Biochemist: The target is Immunity protein 8 of a polymorphic toxin system from Actinomycetes, possibly just one domain of it, and the starting design is an 83-residue minibinder.

Target: MRAAIRWLGSLDVDDMDSWRPKEESWSVGIRLLAGPLEEPGEESFDITVCSTAWIDELIARDGIWNGRHHLIVDGFNWQRIRSYIVGHVNACQGPTWSEVAEQLSRLGYWEFENYQP

Starting design: SKARKFVEFVFKHLTEREKKRLEFALEDARRRFLFLRKEFSFEEAAEKTAERYKGRIMNILRLKTEEGAKRFLRAFAEVVENE

Predicted complex (target, then binder):
């Protein structure tokens, strides 16, 4: 089973191609809506795309930052970010949707992500 | 309108759980906006409403910016104004 991208974009910004950060420290929420390639349906996987300065601020505030579901980049380039996410999605496969979705959850926060057993 | 299309676009890309949470929050925001509209201009009522609900909208929509939340709430106020 493989994943199909139903939608990939942001609710934070109007135009991903023209948007540029105003400051050195920034983050943007990216939503991946994905579901089984051969079946209807979709689930959300949310990725925080951010600068290293943004991570530095979180570490300065909290001492330690886990970094899960963060994509840390040297500058906002939507085509590079999009290509990276699409590449990860296309590499995910397994016998069930849950196994595919678990692989997708390594990149973005999955709404059905369970905490530890 | 542009505002209505934007509100519909946001809803289109939400999960069913998020849609329910957003509808509930927007019922509150509508009542507050209309109450403020009795004594304030559209601009003032919309801004006060956006400031009041930006945190809830950021949480529901998983936004990273207050600008994004306020942009949405402004569009919602425009929809309510023209009903």
């Amino acid at each position: 089973m493989r994943a199909a991208i139903r939608w990939l974009g942001s609710l934070d910004v109007d135009d991903m191609d023209s948007w540029r950060p105003k400051e050195e420290s920034w983050s943007v929420g990216i939503r991946l809506l994905a579901g089984p390639l051969e079946e209807p349906g979709e689930e959300s996987f949310d990725i925080t795309v951010c600068s290293t300065a943004w991570i530095d601020e979180l570490i300065a505030r909290d001492g330690i930052w886990n970094g899960r579901h963060h994509l840390i980049v040297d500058g906002f380039n939507w085509q590079r970010i999009r290509s990276y996410i699409v590449g990860h999605v296309n590499a995910c496969q397994g016998p069930t949707w849950s196994e595919v979705a678990e692989q997708l959850s390594r990149l973005g926060y999955w709404e059905f992500e369970n905490y530890q057993p | 309108s542009k505002a209505r299309k934007f509100v519909e676009f946001v809803f289109k890309h939400l999960t069913e759980r998020e849609k329910k949470r957003l509808e509930f929050a927007l019922e509150d925001a509508r009542r507050r906006f209309l109450f403020l509209r009795k004594e304030f201009s559209f601009e003032e009522a919309a801004e006060k409403t956006a400031e009041r609900y930006k945190g809830r909208i950021m949480n529901i929509l998983r936004l990273k910016t207050e600008e994004g939340a306020k942009r949405f709430l402004r569009a919602f106020a425009e929809v309510v104004e023209n009903e």

How does the binder sit?

Structural biologist: All structures and outcomes here are computed predictions, not laboratory measurements. The binder's loop from R62 to T65 lies across the target's L11, D12 and nearby strands. The binder's H13 rests on the target's W7 and L33, while its E18, R62, E67 and R71 form salt bridges with the target's R31, D46, K22 and D14, respectively.

Biochemist: Each trial starts from the running best, for now this design. What does R62->V do?

Structural biologist: Predicted affinity falls. Besides pairing with the target's D46, the arginine packs against it and Y109, despite the like charge of R31 nearby. Valine is short and neutral, and the variant has no reliable pose.

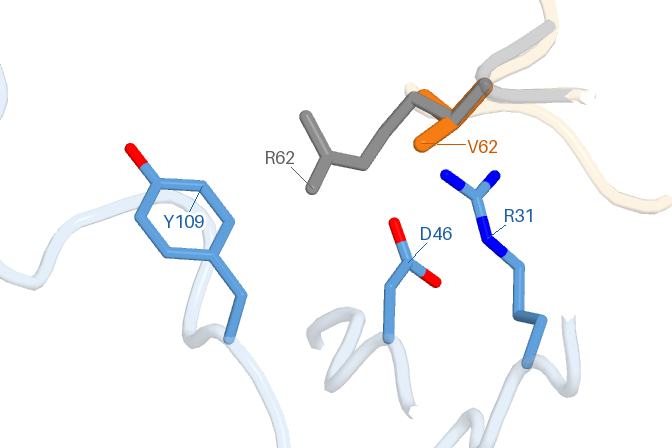
R62->V, with the old side chain gray, the new one orange and the target's R31, D46 and Y109 blue. Only one of the repeated predictions is pictured each time, with dashes for its possible hydrogen bonds; the discussion ignores those that don't recur across predictions.

Biochemist: And R62->L?

Structural biologist: It is computed to be strongly unfavorable, again with an uncertain pose. Leucine offers more hydrocarbon than valine, but that apparently cannot replace the salt bridge to the target's D46.

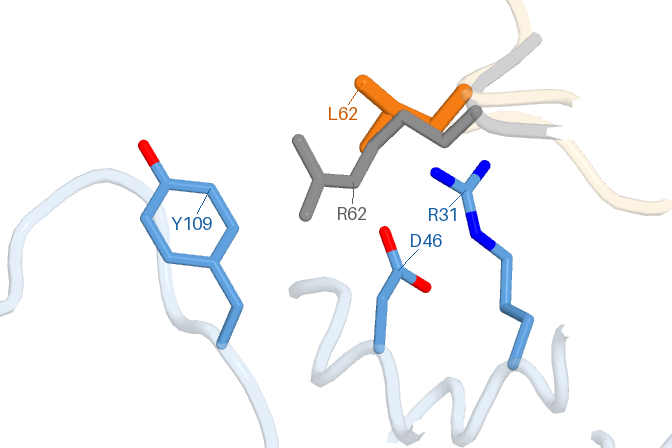
R62->L beside the target's R31, D46 and Y109.

Biochemist: What about R17->T, in helix 2?

Structural biologist: Predicted affinity is essentially unchanged, so R17 stays. It only grazes the target's E111 and F112, and threonine makes no lasting contact, so there seems to be little to lose.

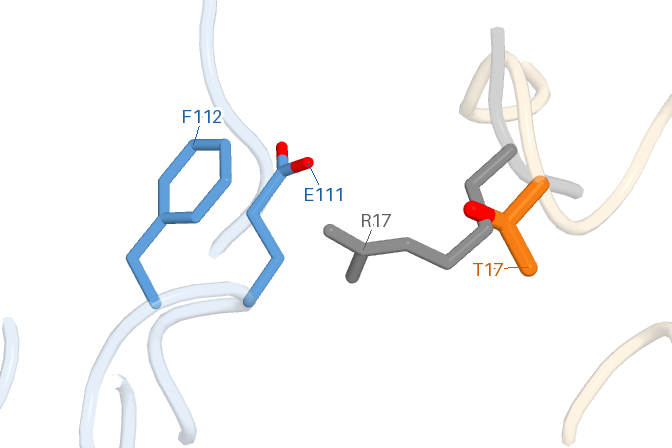
R17->T with the target's E111 and F112.

Biochemist: How does R71->E fare in helix 4?

Structural biologist: It is predicted to diminish binding greatly. The arginine pairs with the target's D14 and hydrogen-bonds to the backbone of D12. Glutamate probably repels this acidic loop, though the variant cannot be placed with confidence.

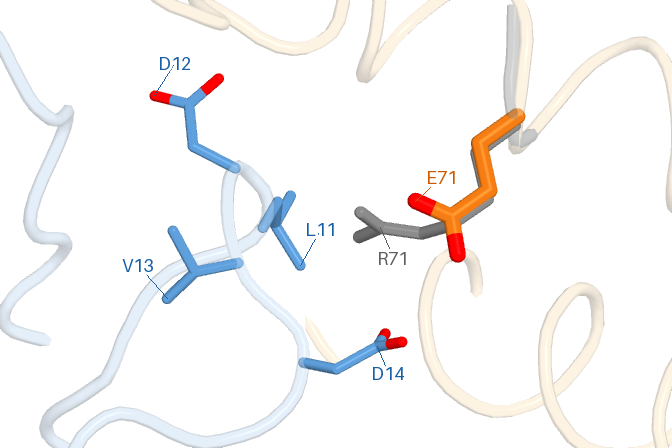
R71->E laid onto the earlier pose, with the target's L11, D12, V13 and D14.

Biochemist: And R62->D, back in the loop?

Structural biologist: Predicted affinity decreases sharply, and no dependable pose emerges. Aspartate would put a negative charge near the target's D46. Like valine and leucine, it lacks arginine's reach and positive charge, which may explain all three outcomes.

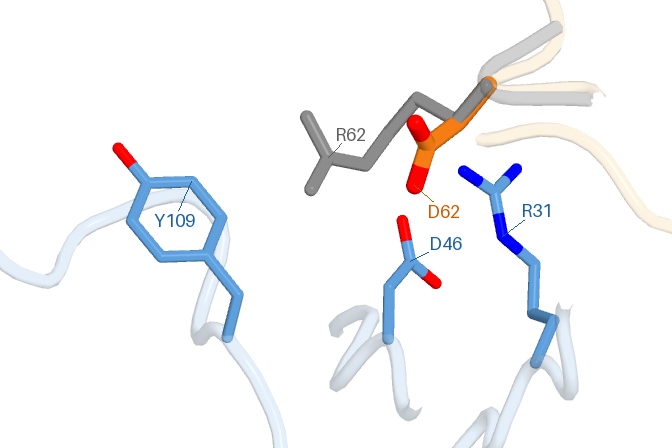
R62->D near the target's R31, D46 and Y109.

Biochemist: What happens with T65->H, further along that loop?

Structural biologist: Predicted affinity rises, making this the running best. Threonine's side chain hydrogen-bonds to the target's D12, whereas histidine packs against D12 and bonds to the backbone of S27. The binder's K64 also gains packing on D12, while its R71 loses the bond to that residue's backbone. Bridging a target loop and strand plausibly outweighs the losses.

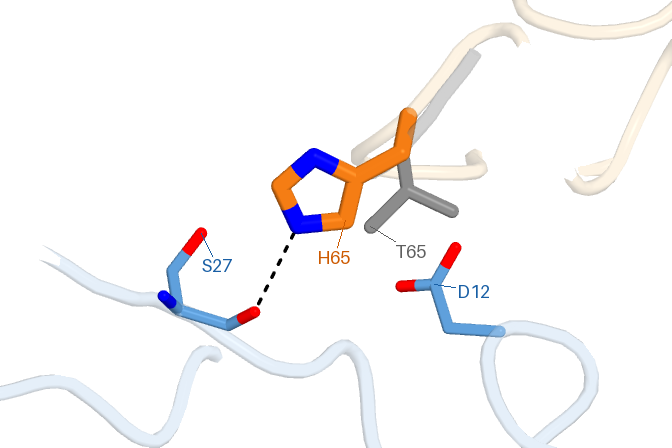
T65->H with the target's D12 and S27.

Biochemist: With H65 in place, what does L61->M in helix 3 do?

Structural biologist: It is computed to be favorable and is carried forward. Leucine scarcely reaches the target's L11, but methionine packs against it. Its longer, unbranched chain probably fits that hydrophobic spot more easily.

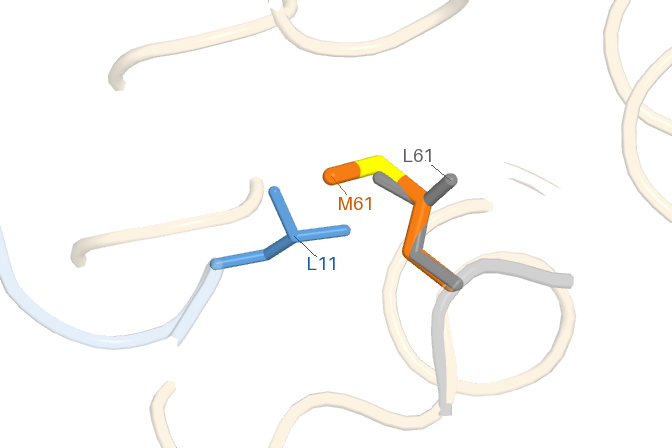
L61->M beside the target's L11.

Biochemist: And the loop substitution L63->Y?

Structural biologist: It is far inferior by the score. Tyrosine lies against the target's L11 and D12, as leucine does. The binder gains contacts elsewhere, including a salt bridge from R17 to the target's E111, but its H13, T15 and M61 lose their packing on L33, E111 and L11, respectively. The bulky ring may disturb the surrounding fit.

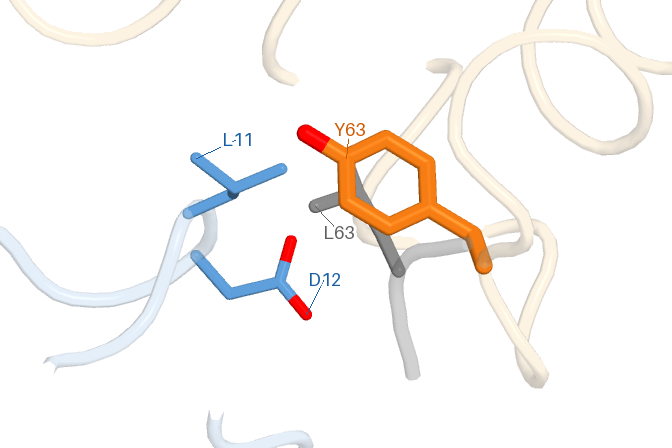
L63->Y with the target's L11 and D12.

Biochemist: What about L63->F?

Structural biologist: Predicted affinity falls steeply. Phenylalanine also keeps contact with the target's L11 and D12, and the binder's H13 and R71 gain hydrogen bonds, yet its M61 and T15 again lose their packing. That implicates the ring more than tyrosine's hydroxyl.

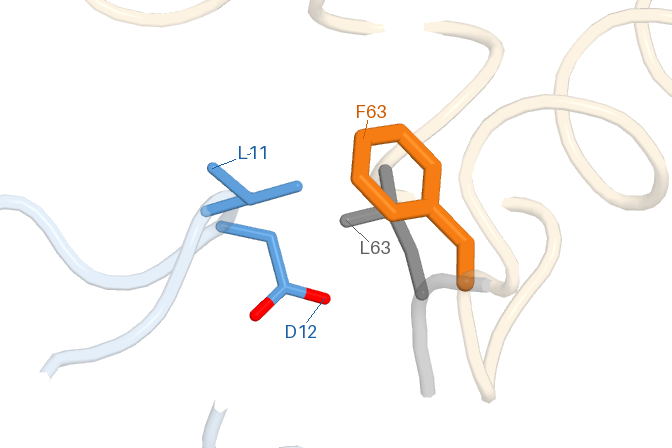
L63->F with the target's L11 and D12.

Biochemist: How does E18->P in helix 2 turn out?

Structural biologist: It is computed to be highly unfavorable. The salt bridge to the target's R31 disappears, and proline, which may also distort the helix, finds no stable partner. The binder's T15 gains contacts, but its K64 and H65 lose some of their hold on the target's D12.

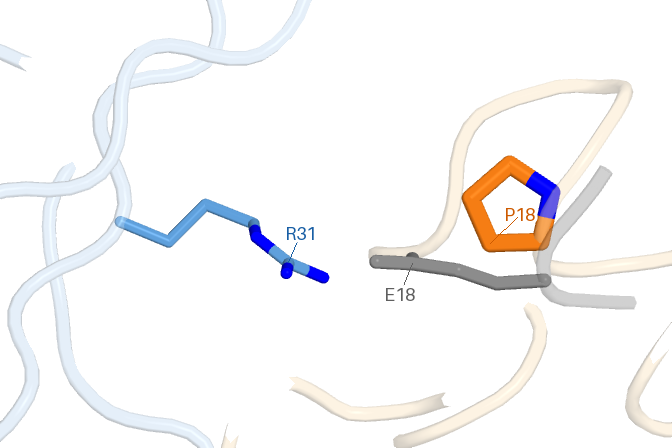
E18->P beside the target's R31.

Biochemist: And M61->G?

Structural biologist: Predicted affinity decreases greatly, and the pose becomes uncertain. Glycine has no side chain to cover the target's L11 as methionine does, and it may loosen helix 3.

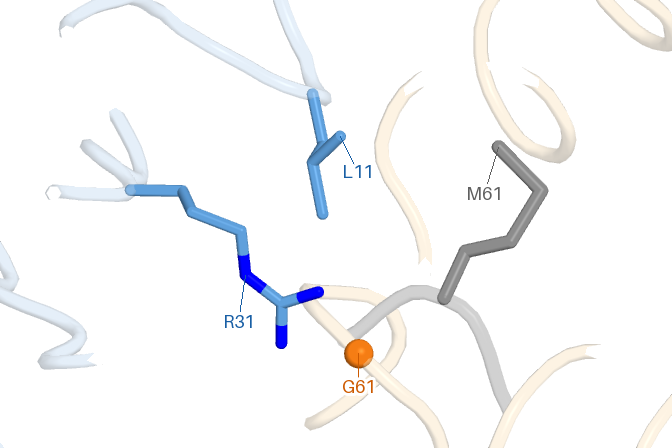
M61->G with the target's L11 and R31.

Biochemist: What does L14->E do, in the loop after helix 1?

Structural biologist: It is predicted to diminish binding severely. Leucine only brushes the target's L11 and R31, while glutamate holds no consistent contact and the binder sits differently. Such light contacts hardly explain the loss; perhaps leucine supports the binder's own fold.

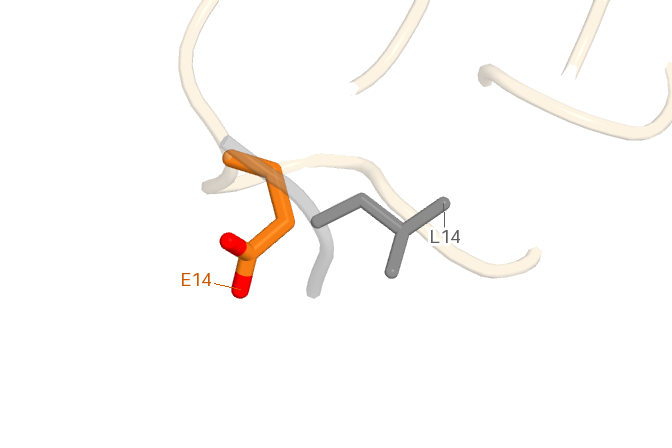
L14->E, with the old binder laid onto the new pose and no target residue close enough to draw.

Biochemist: And next door, T15->S?

Structural biologist: The variant is far inferior by the score. Threonine packs against the target's E111, whereas serine merely skims E111 and R31. The binder's K64 also leaves the target's V28. The missing methyl group may help seat the loop, though the effect is large for so small a change.

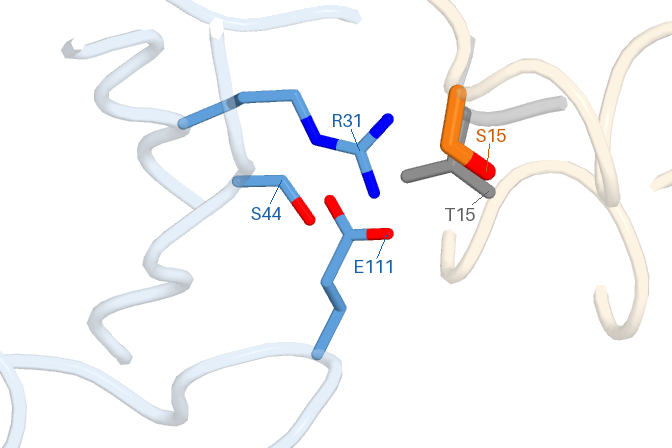
T15->S with the target's R31, S44 and E111.

Biochemist: What about R71->H?

Structural biologist: Predicted affinity falls. Arginine's packing and salt bridge with the target's D14 dwindle to a light touch, presumably because histidine is shorter and mostly neutral. The binder's H65 gains contact with the target's W19, which does not make up the difference.

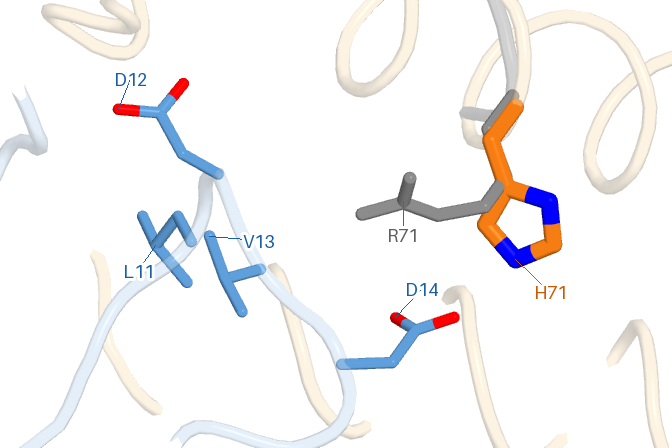
R71->H near the target's L11, D12, V13 and D14.

Biochemist: How does M61->V compare with the running best?

Structural biologist: It is computed to be very unfavorable. Both residues pack against the target's L11, so the contacts don't explain it. Valine's branching may suit the helix poorly.

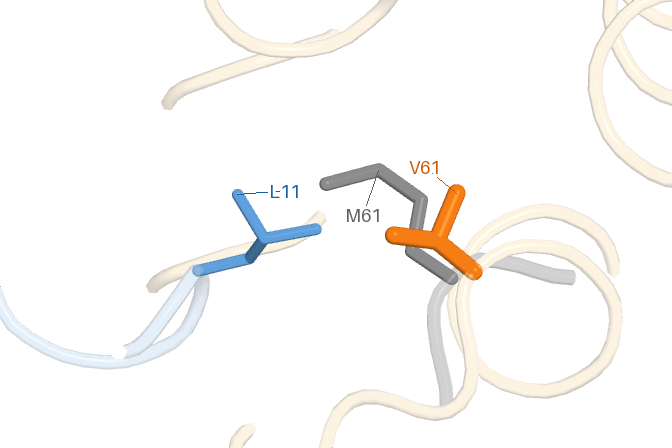
M61->V beside the target's L11.

Biochemist: And L14->I?

Structural biologist: Predicted affinity decreases. Either side chain only grazes the target's L11 and R31, but the binder's K64 and R71 lose packing on the target's G29 and D14. As with glutamate here, the effect may be indirect, through the binder's shape.

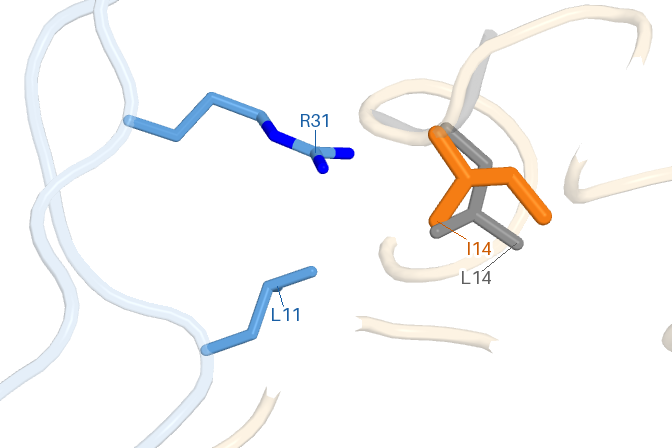
L14->I with the target's L11 and R31.

Biochemist: What does H65->R do?

Structural biologist: It is predicted to boost binding and becomes the running best. Arginine keeps histidine's contacts with the target's D12 and S27 and adds packing on W19, whose aromatic ring probably suits a long cationic side chain. The binder's V10 now meets the target's L11, although its K64 loses packing on D12 and a hydrogen bond to T48.

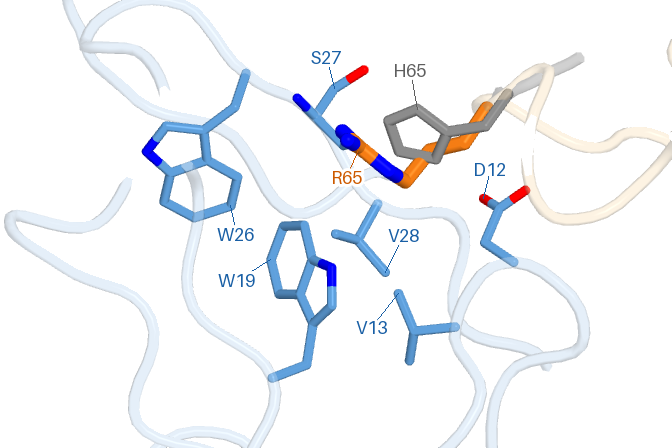
H65->R with the target's D12, V13, W19, W26, S27 and V28.

Biochemist: Which design is best overall?

Structural biologist: The one carrying L61->M and T65->R, the latter by way of histidine. It is far superior to the start by the score, with a confidently predicted interface.

Final design: SKARKFVEFVFKHLTEREKKRLEFALEDARRRFLFLRKEFSFEEAAEKTAERYKGRIMNIMRLKREEGAKRFLRAFAEVVENE

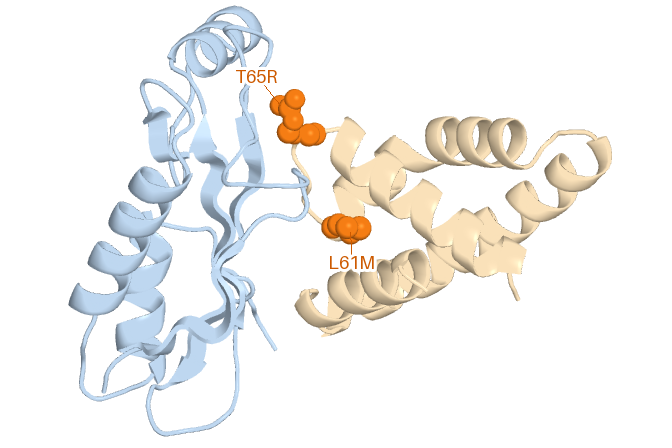
The final complex, with the target pale blue, the binder pale orange and the changed side chains, M61 and R65, as orange spheres.

Biochemist: So what does this target want from a binder?

Structural biologist: The predictions favor close hydrophobic packing around the target's L11, from methionine at binder position 61 and leucine at 63. They favor arginines at 62 and 71 for the target's D46 and D14, glutamate at 18 for its R31, and threonine at 15 against its E111. At binder position 65, they prefer an arginine spanning the target's D12, W19 and S27. The binder's F9, V10, H13 and K64 also line the interface, though no substitution tests them.

The predictions argue against removing or reversing the charges at 18, 62 and 71, placing aromatic rings at 63, shortening the side chains at 61 or 15, and replacing the binder's L14, however lightly it touches the target.